An antibody Fv against a DUF1858 domain-containing protein from Lactobacillaceae

A helical glutamate, ringed by antibody tyrosines, a threonine and a lysine, marks the site that the starting Fv covers on this DUF1858 domain-containing protein from Lactobacillaceae. Several other acidic residues lie around it. Every structure and binding outcome here is a computer prediction, and none has been measured.

Target sequence: MSQKVIDFEVPIHQLAQEYPDFVDIMYSIGFTKIKVPGMLNTVGKIINLKKGSKAMGIPQDKIAQAFEERGYELKNYDQ

Starting design: VH: QVQLVQSGAEVKKPGASVKVSCKASGYTFSTPPINWVRQAPGQGLEWMGWIRLNTGKTNYAQKVQGRVTMTADTSTSTAYMDLRSLRSDDTAVYYCARHLNIETGGTLTKEVVWGQGTTVTVSS VL: DIVMTQTPLSLSVTPGQPASISCKSSQSLTDLEGYIYLYWYLQKPGQPPQLLIYEASKRASGVPDRFSGSGSGTDFTLKISRVEAEDVGIYYCMQTRDLSLTFGQGTKVEIK

This is the structural model for those sequences.
């Protein structure tokens, strides 16, 4: 059985490719740059959620909570 | 199948500390935190904070910030809530609770499991 | 913290009649994609709380269909179409949009 897991240490691009609702969930909590054309395929290949959290001023806990509400598990969160 | 079993009732004097345990069993697929919620006699529910068992990360309610410490023992799947400098208005039933996401046949549903409650009485 | 305000704080209902409870939040509980971070709980006498409704309108497993939730943004309603004796207790709304969870004050529902 595959599990839905958000690994905070993998590139954001990889998470977006793996999970169809990833981009919408990030947008929903204020990570609005994720929908800027080209951003995901450039910057998103370089940064992970830890770096994105710091860059956007959105606490990792808020990202975690949003994904947990939608049935995701977390990995490498705040380690 | 998932259960939260709490430690027994406590009677304390003002100024003492109390440590309540919450043992999780049947837990298999979720990482959401354990929440601690208290209820003074005749009063509503008051959230005290949460702890993630796998990381030990916590978030405390402002009203109890500085007096509460939540910890976890991952080897026994047990969360602890330690409340210090007890006052008479800390007299309450203390609950642990966990939100779960259950997937059955591709449908996601939510459940919340509550411990049975631990009565803490603070009296002189 | 997000303040949750319930009205009324007490209801006395003839068995078989409907009941309605309002919950208002100080901030929107609906995010940019329309997800709603609103829960309803029932605490029966002498018991821990039990989940009734999540995402404002979805019934938890085993909850009878006489319970329904509605609302979005800052205004939410729980309705019981026909109150039964087993529905007696205190009803709470609760939000999970903020990192610090908060409950409404509770609405006590009594028969007669």
């Amino acid at each position: 059985m595959s599990q839905k897991v958000i690994d905070f240490e993998v590139p954001i691009h990889q998470l977006a490719q793996e999970y169809p609702d990833f981009v919408d969930i990030m947008y929903s909590i204020g990570f609005t740059k994720i929908k800027v054309p080209g951003m995901l395929n450039t910057v998103g290949k370089i940064i992970n959620l830890k770096k994105g959290s710091k860059a956007m001023g959105i606490p990792q806990d808020k990202i975690a909570q949003a994904f947990e509400e939608r049935g995701y598990e977390l990995k490498n969160y705040d380690q | 199948q998932v259960q939260l079993v709490q430690s027994g009732a406590e009677v304390k004097k003002p100024g003492a500390s109390v440590k309540v345990s919450c043992k999780a069993s049947g837990y298999t697929f979720s990482t959401p935190p354990i929440n601690w919620v208290r209820q003074a006699p005749g009063q509503g529910l008051e959230w005290m904070g949460w702890i993630r068992l796998n990381t030990g990360k916590t978030n405390y309610a402002q009203k109890v910030q500085g007096r509460v410490t939540m910890t976890a023992d991952t080897s026994t799947s047990t969360a602890y809530m330690d409340l210090r400098s007890l006052r008479s208005d800390d007299t309450a039933v203390y609950y642990c609770a966990r939100h779960l996401n259950i997937e059955t046949g591709g449908t996601l549903t939510k459940e919340v499991v509550w411990g049975q409650g631990t009565t803490v009485t603070v009296s002189s | 913290d997000i303040v949750m305000t319930q009205t009324p704080l007490s209801l006395s209902v003839t068995p078989g009649q409907p009941a309605s409870i309002s919950c208002k939040s100080s901030q929107s509980l609906t995010d940019l994609e329309g997800y709603i971070y609103l829960y309803w709980y029932l605490q029966k006498p002498g018991q821990p709380p039990q989940l009734l409704i999540y995402e404002a309108s979805k019934r938890a497993s085993g909850v009878p269909d006489r319970f329904s939730g509605s609302g979005s943004g800052t205004d939410f309603t729980l309705k019981i179409s026909r109150v039964e004796a087993e529905d007696v207790g205190i009803y709470y709304c609760m939000q999970t949009r903020d990192l610090s969870l908060t409950f409404g004050q509770g609405t006590k529902v009594e028969i007669k």

Residues are numbered sequentially along each chain, not by an antibody scheme, and the ringed glutamate is target Glu69. Each step modifies the current lead, which at first is the starting design.

Step 1 makes heavy-chain S30Y in CDR-H1, where the serine's backbone hydrogen-bonds to target Glu73. The change is predicted to be neutral and is not kept. The tyrosine rests against Glu73 without that bond, and heavy-chain Lys57 stops packing against target Asp78, so gains and losses may cancel.

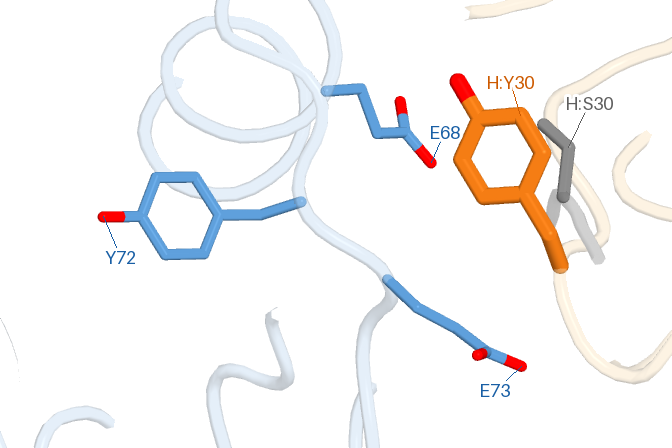
Heavy-chain S30Y near target Glu68, Tyr72 and Glu73, with the old side chain gray, the new one orange and the target's residues blue. Only one of the repeated predictions is pictured each time, with dashes for its possible hydrogen bonds; the text goes by what most predictions agree on, which may be fewer bonds.

Step 2 is heavy-chain R52P+L108I. Arg52 in CDR-H2 forms a salt bridge with target Glu68 and lies against Tyr77, while Leu108 in CDR-H3 only grazes target Arg70 and Gly71. The pair is predicted to be strongly deleterious and is dropped. No reliable binding pose emerges. Losing the arginine is the likelier cause, and proline may also distort its loop, but neither change is tested alone.

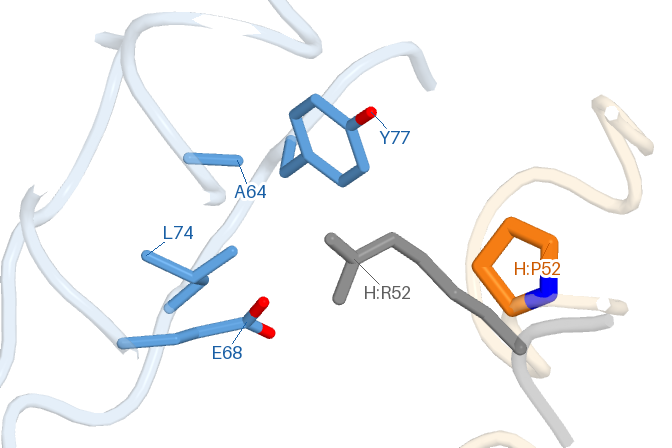
Heavy-chain R52P laid onto the earlier design's pose, beside target Glu68 and Tyr77.

Step 3 tries light-chain D31N+Y35H in CDR-L1. Asp31 hydrogen-bonds to target Ser28 and pairs with the charge of Arg70. Light-chain Tyr35 lies across target Glu69 and Arg70, hydrogen-bonding to the glutamate's side chain and backbone. The prediction is strongly deleterious, so the current lead stands. The variant cannot be placed with confidence. Asparagine cannot keep the salt bridge, which may contribute.

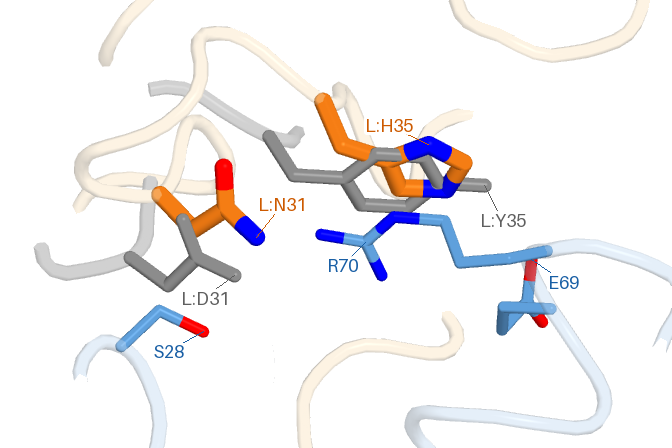
Light-chain D31N+Y35H with target Ser28, Glu69 and Arg70.

Step 4 makes light-chain Y35N alone, replacing the same tyrosine over target Glu69 and Arg70. It is predicted to be deleterious and is discarded. Asparagine merely brushes target Ser28 and Arg70, and is probably too small to cover the surface that the ring did.

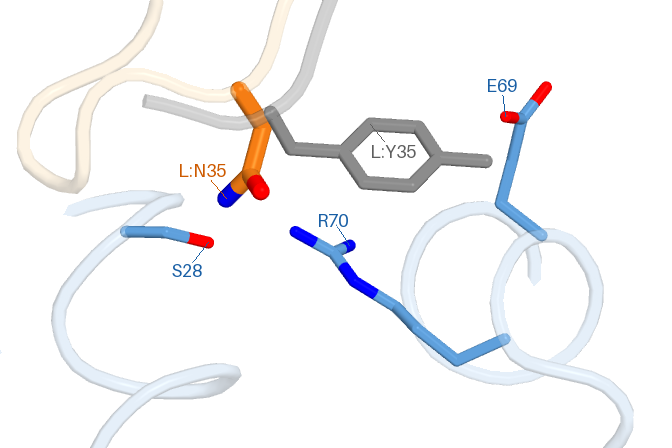
Light-chain Y35N beside target Ser28, Glu69 and Arg70.

Step 5 combines heavy-chain R52I + light-chain Y35N, replacing the arginine paired with target Glu68 and the tyrosine over Glu69. This is predicted to be strongly deleterious and is set aside. There is no trustworthy pose to inspect, but the result is poorer than with Y35N alone, suggesting that a short hydrophobic residue cannot stand in for arginine at this acidic patch.

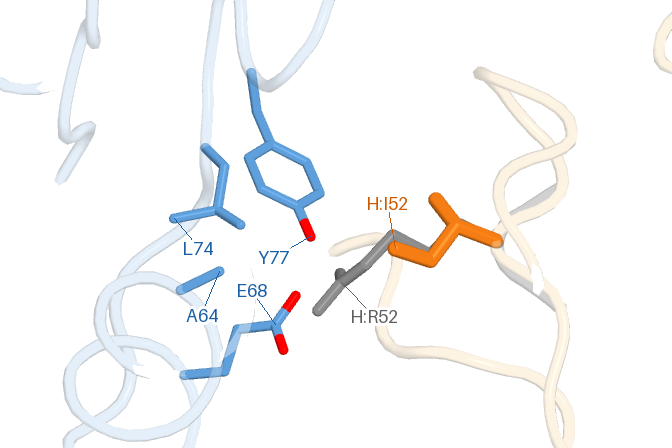
Heavy-chain R52I laid onto the earlier design's pose, with target Glu68, Leu74 and Tyr77.

Step 6 is light-chain Y35Q+L99Y. Tyr35 covers target Glu69 and Arg70, and Leu99 in CDR-L3 sits against target Asp61 and Lys62. The predicted effect is strongly deleterious, and neither change is kept. Gln35 retains only the packing on Arg70. Tyr99 extends to target Gln65, but light-chain Asp98 loses its backbone hydrogen bond there. Both uncovering Glu69 and crowding CDR-L3 could be responsible.

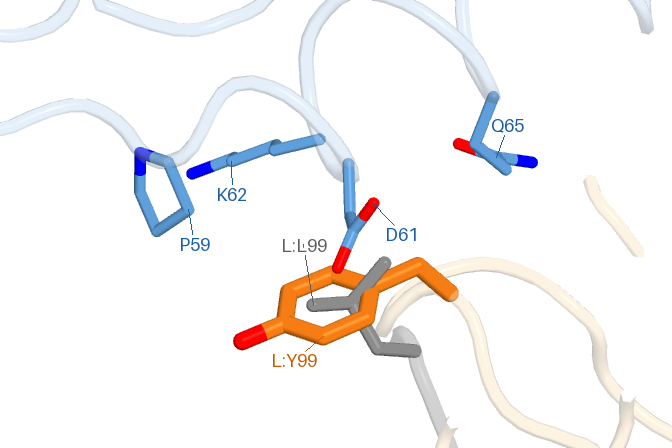
Light-chain L99Y among target Asp61, Lys62 and Gln65.

Step 7 makes heavy-chain P32R in CDR-H1, where proline scarcely reaches target Glu68. The change is predicted to be beneficial and enters the current lead. Arginine lies along Glu68, hydrogen-bonds to the backbone of target Glu68 and Tyr72, and forms a salt bridge with Glu73. Light-chain Leu99 gains contact with target Gln65, while heavy-chain Asn101 loses its bond to the Glu68 backbone. A long cationic side chain seems well suited to this cluster of carbonyls and carboxylates.

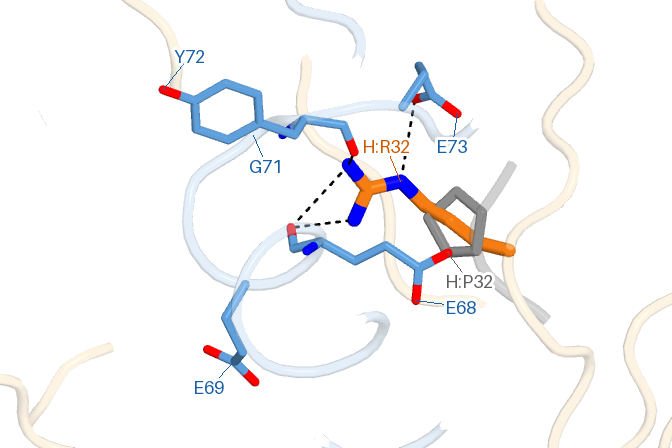
Heavy-chain P32R with target Glu68, Tyr72 and Glu73.

In step 8, heavy-chain K110P replaces a CDR-H3 lysine that forms a salt bridge with target Glu69 and hydrogen-bonds to its backbone. The prediction is neutral, and lysine stays. Proline makes no lasting contact with the target, and the contacts do not explain why the loss is tolerated.

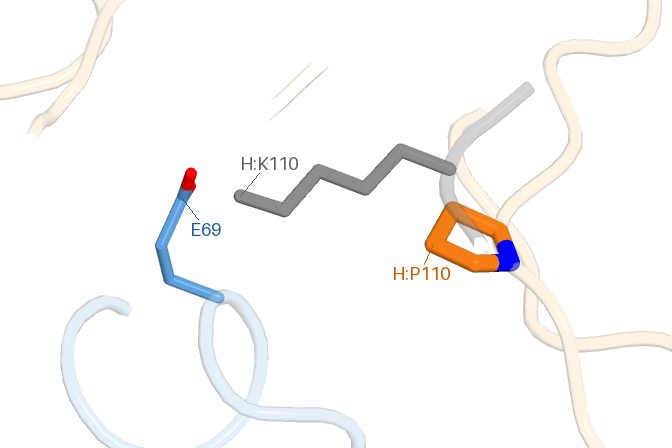
Heavy-chain K110P beside target Glu69.

Step 9 tries light-chain L32S+L99D. Leu32 in CDR-L1 rests on target Tyr27 and Ser28, and Leu99 on target Asp61, Lys62 and Gln65. The pair is predicted to be strongly deleterious and is rejected. The Fv adopts a different pose, with Ser32 making no stable contact and Asp99 hydrogen-bonding to target Gln79. Lost hydrophobic packing and a new negative charge near Asp61 are both plausible causes.

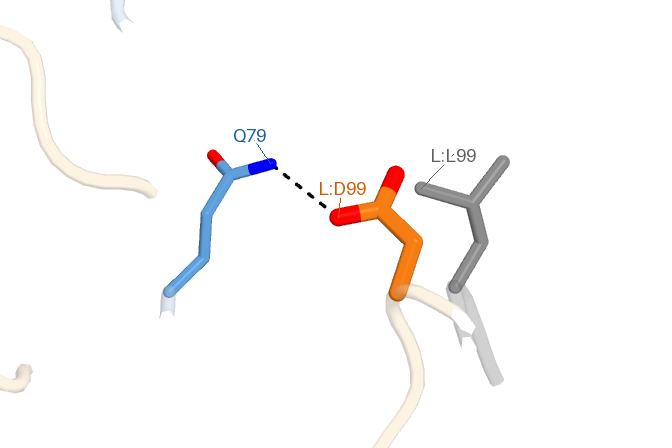
Light-chain L99D and target Gln79, with the old binder laid onto the new pose.

Step 10 combines heavy-chain K57S + light-chain E33A. Lys57 in CDR-H2 forms a salt bridge with target Asp61. Glu33 in CDR-L1 pairs with target Lys35 and touches Tyr27 and Ser28, but also presses against the like-charged Asp24. The combination is predicted to be beneficial, and both changes are carried forward. Ser57 hydrogen-bonds to Asp61, and Ala33 sits against Asp24. Heavy-chain Arg52 gains a salt bridge to Asp61, while heavy-chain Asn54 and Thr55 engage target Tyr77. The gain may come from relieved repulsion, a closer fit of CDR-H2, or both.

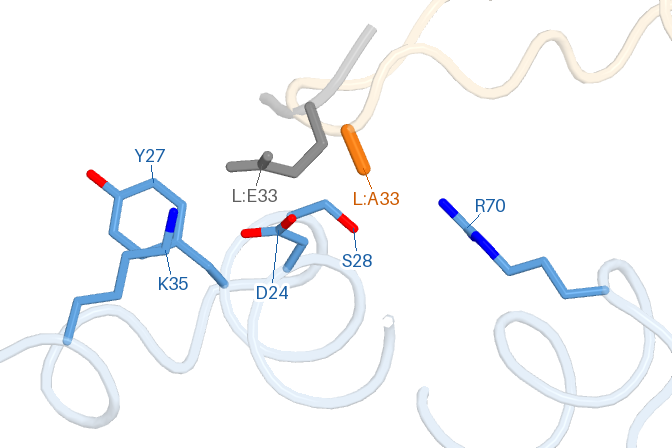
Light-chain E33A near target Asp24, Tyr27, Ser28 and Lys35.

Step 11 makes heavy-chain R32N. In the current lead, the arginine lies along target Glu68 and bonds to its backbone. The change is predicted to be strongly deleterious, so arginine remains. Asparagine still hydrogen-bonds to Glu68 but no longer packs on it, probably for lack of reach. Also lost are the salt bridge from heavy-chain Lys110 to target Glu69 and a backbone bond from light-chain Arg97 to target Lys62.

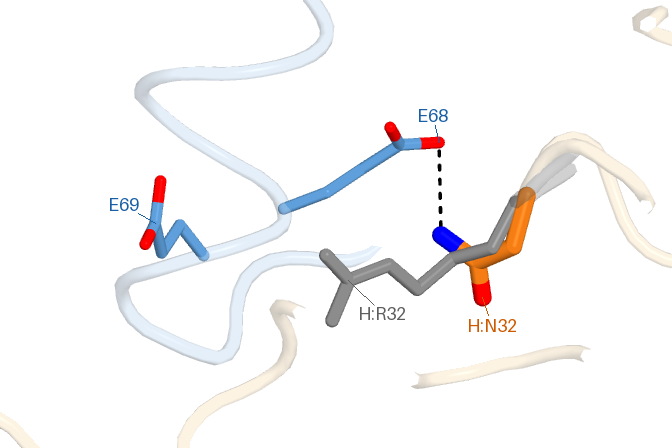
Heavy-chain R32N beside target Glu68 and Glu69.

Step 12 pairs heavy-chain E103P + light-chain Y35F. Glu103 in CDR-H3 hydrogen-bonds to target Ser2, and Tyr35 bonds to target Glu69 while covering it and Arg70. The predicted outcome is deleterious, and the pair is dropped. Phe35 touches only Arg70. Pro103 and heavy-chain Asn101 now lie against Glu69, and heavy-chain Lys110 loses its bonds to it. Proline may be rearranging CDR-H3, though this step cannot separate that from the loss of the tyrosine hydroxyl.

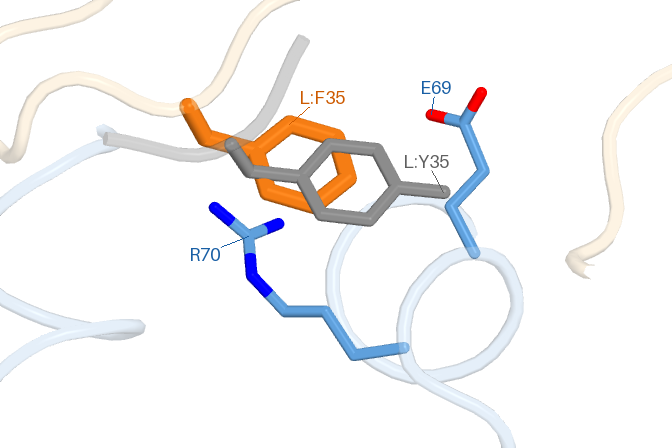
Light-chain Y35F with target Glu69 and Arg70.

Step 13 is light-chain Y35F+L101F. It removes the same hydroxyl beside target Glu69 and enlarges a CDR-L3 leucine that has no consistent target contact. Together the changes are predicted to be beneficial, and both join the current lead. Phe35 covers target Glu69 and Arg70, Phe101 reaches target Gln65, and heavy-chain Lys110 gains packing on Glu69. The added packing plausibly outweighs the lost hydrogen bonds, although neither change can be credited alone.

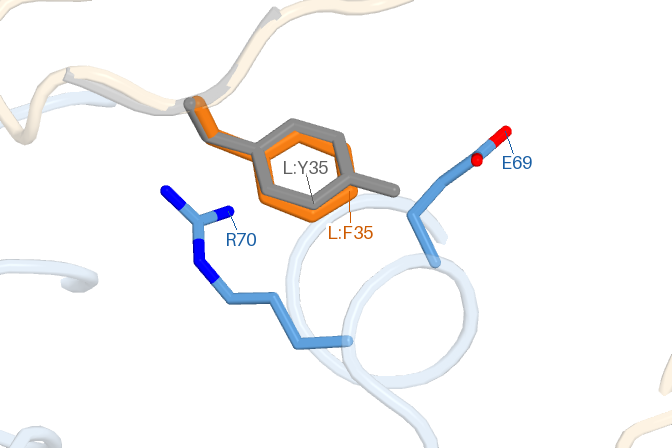
Light-chain Y35F shown against target Glu69 and Arg70.

Step 14 tries heavy-chain R32K + light-chain D31E. Arg32 bonds to the backbone of target Glu68 and Tyr72 and pairs with Glu73, while Asp31 engages target Ser28 and Arg70. This is predicted to be deleterious and is not adopted. Lys32 keeps contact only with Glu68, and Glu31 simply rests on Ser28. Light-chain Leu32 and Ala33 also lose some packing. Both charges are preserved, yet neither salt bridge survives, which suggests that side-chain geometry matters as well as charge.

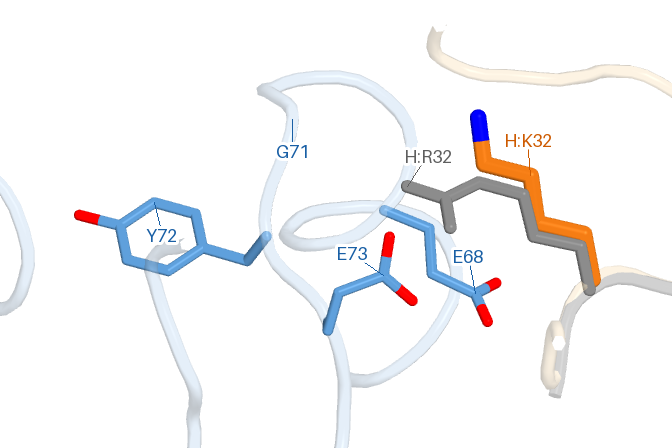
Heavy-chain R32K near target Glu68, Tyr72 and Glu73.

In step 15, light-chain F35H swaps the ring lying over target Glu69 and Arg70. The swap is predicted to be neutral, and phenylalanine stays. Histidine keeps that packing and adds a hydrogen bond to Glu69, so a flat ring appears to count for more than polar bonding here. This also casts suspicion on D31N in step 3, though the background differs.

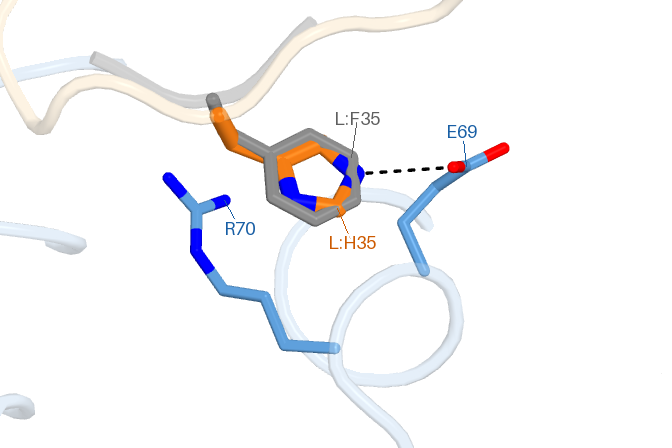
Light-chain F35H with target Glu69 and Arg70.

Step 16 makes heavy-chain R32V+T55F. Arg32 spans target Glu68, Tyr72 and Glu73, and Thr55 in CDR-H2 rests on target Tyr77 and Asp78. The prediction is deleterious, leaving the current lead unchanged. Valine only skims the arginine's partners, while Phe55 lies against target Leu74 and Tyr77. Heavy-chain Ser30 and Thr31 pick up hydrogen bonds to Glu73, but heavy-chain Thr31, Asn54 and Ser57 lose those to target Glu68, Tyr77 and Asp61, respectively. The new contacts apparently fall short of replacing the old network.

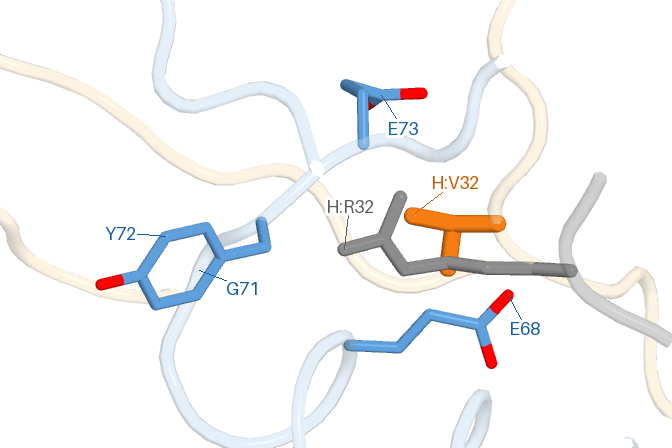
Heavy-chain R32V beside target Glu68, Tyr72 and Glu73.

Step 17 is light-chain E55H+L99E. Glu55 in CDR-L2 has only glancing contact with target Glu69, and Leu99 sits against target Asp61 and Gln65. The pair is predicted to be strongly deleterious and is discarded. His55 bonds to the Glu69 backbone, but Glu99 holds no stable contact. As in step 9, an acid near Asp61 may be repelled, though position 99 is never changed alone.

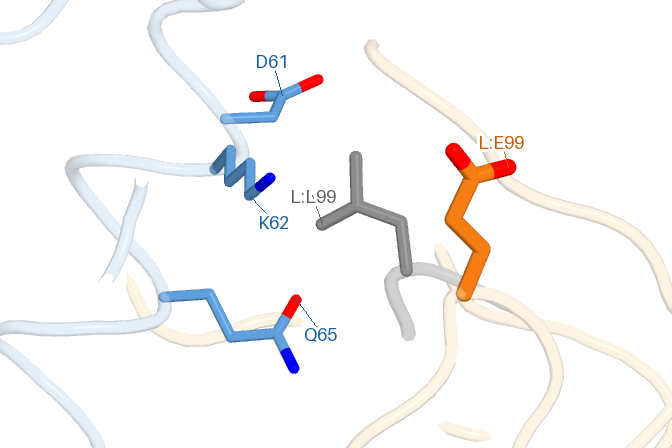
Light-chain L99E with target Asp61, Lys62 and Gln65.

Step 18 combines heavy-chain R32L + light-chain A33E, replacing the arginine that engages target Glu68, Tyr72 and Glu73 and the alanine against Asp24. The result is predicted to be strongly deleterious and is not kept. Leucine still touches Glu68 but cannot make the polar bonds. Glu33 regains its salt bridge with target Lys35 and again brings a negative charge close to Asp24. Either the lost bonds or the renewed repulsion could contribute.

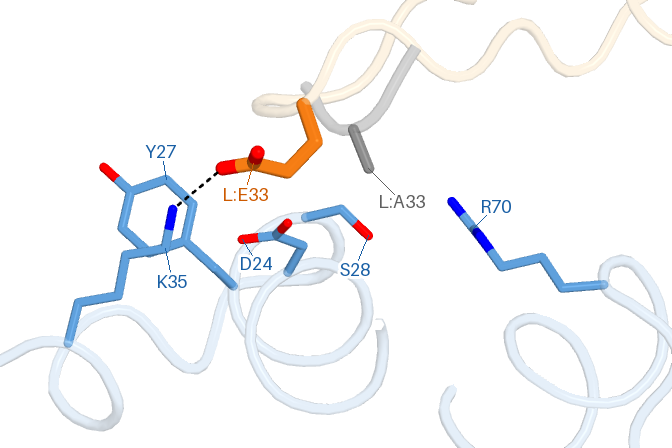
Light-chain A33E near target Asp24, Tyr27, Ser28 and Lys35.

The best design overall is the one from step 13, carrying heavy-chain P32R+K57S and light-chain E33A+Y35F+L101F. It is predicted to bind far better than the starting design, and its interface is modelled with confidence.

Final design: VH: QVQLVQSGAEVKKPGASVKVSCKASGYTFSTRPINWVRQAPGQGLEWMGWIRLNTGSTNYAQKVQGRVTMTADTSTSTAYMDLRSLRSDDTAVYYCARHLNIETGGTLTKEVVWGQGTTVTVSS VL: DIVMTQTPLSLSVTPGQPASISCKSSQSLTDLAGFIYLYWYLQKPGQPPQLLIYEASKRASGVPDRFSGSGSGTDFTLKISRVEAEDVGIYYCMQTRDLSFTFGQGTKVEIK

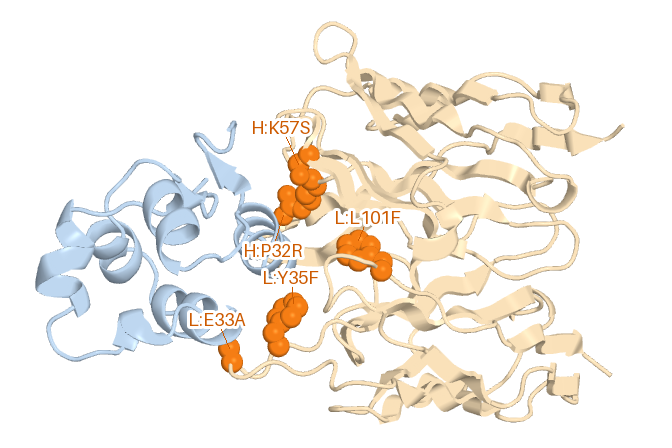
The whole final complex, with the target pale blue, the binder pale orange and the side chains that differ from the start as orange spheres.

On the heavy chain, the predictions favor arginines facing the target's acidic surface. Arg32 reaches target Glu73 and the backbone of Glu68 and Tyr72, and is the only change predicted to help when made alone. Heavy-chain Arg52 bridges target Asp61 and Glu68, with a small polar residue at heavy-chain 57 alongside. Not every salt bridge seems essential, since heavy-chain Lys110 can be replaced with no clear predicted cost.

On the light chain, the predictions favor an aromatic ring at 35 over target Glu69 and Arg70. Evidence from paired changes also supports aspartate at 31 facing target Arg70, a small neutral residue at 33 beside target Asp24, leucines at 32 and 99, and phenylalanine at 101 against target Gln65. The predictions argue against replacing either heavy-chain arginine, trading the light-chain ring at 35 for an amide, or placing acids next to target Asp24 or Asp61.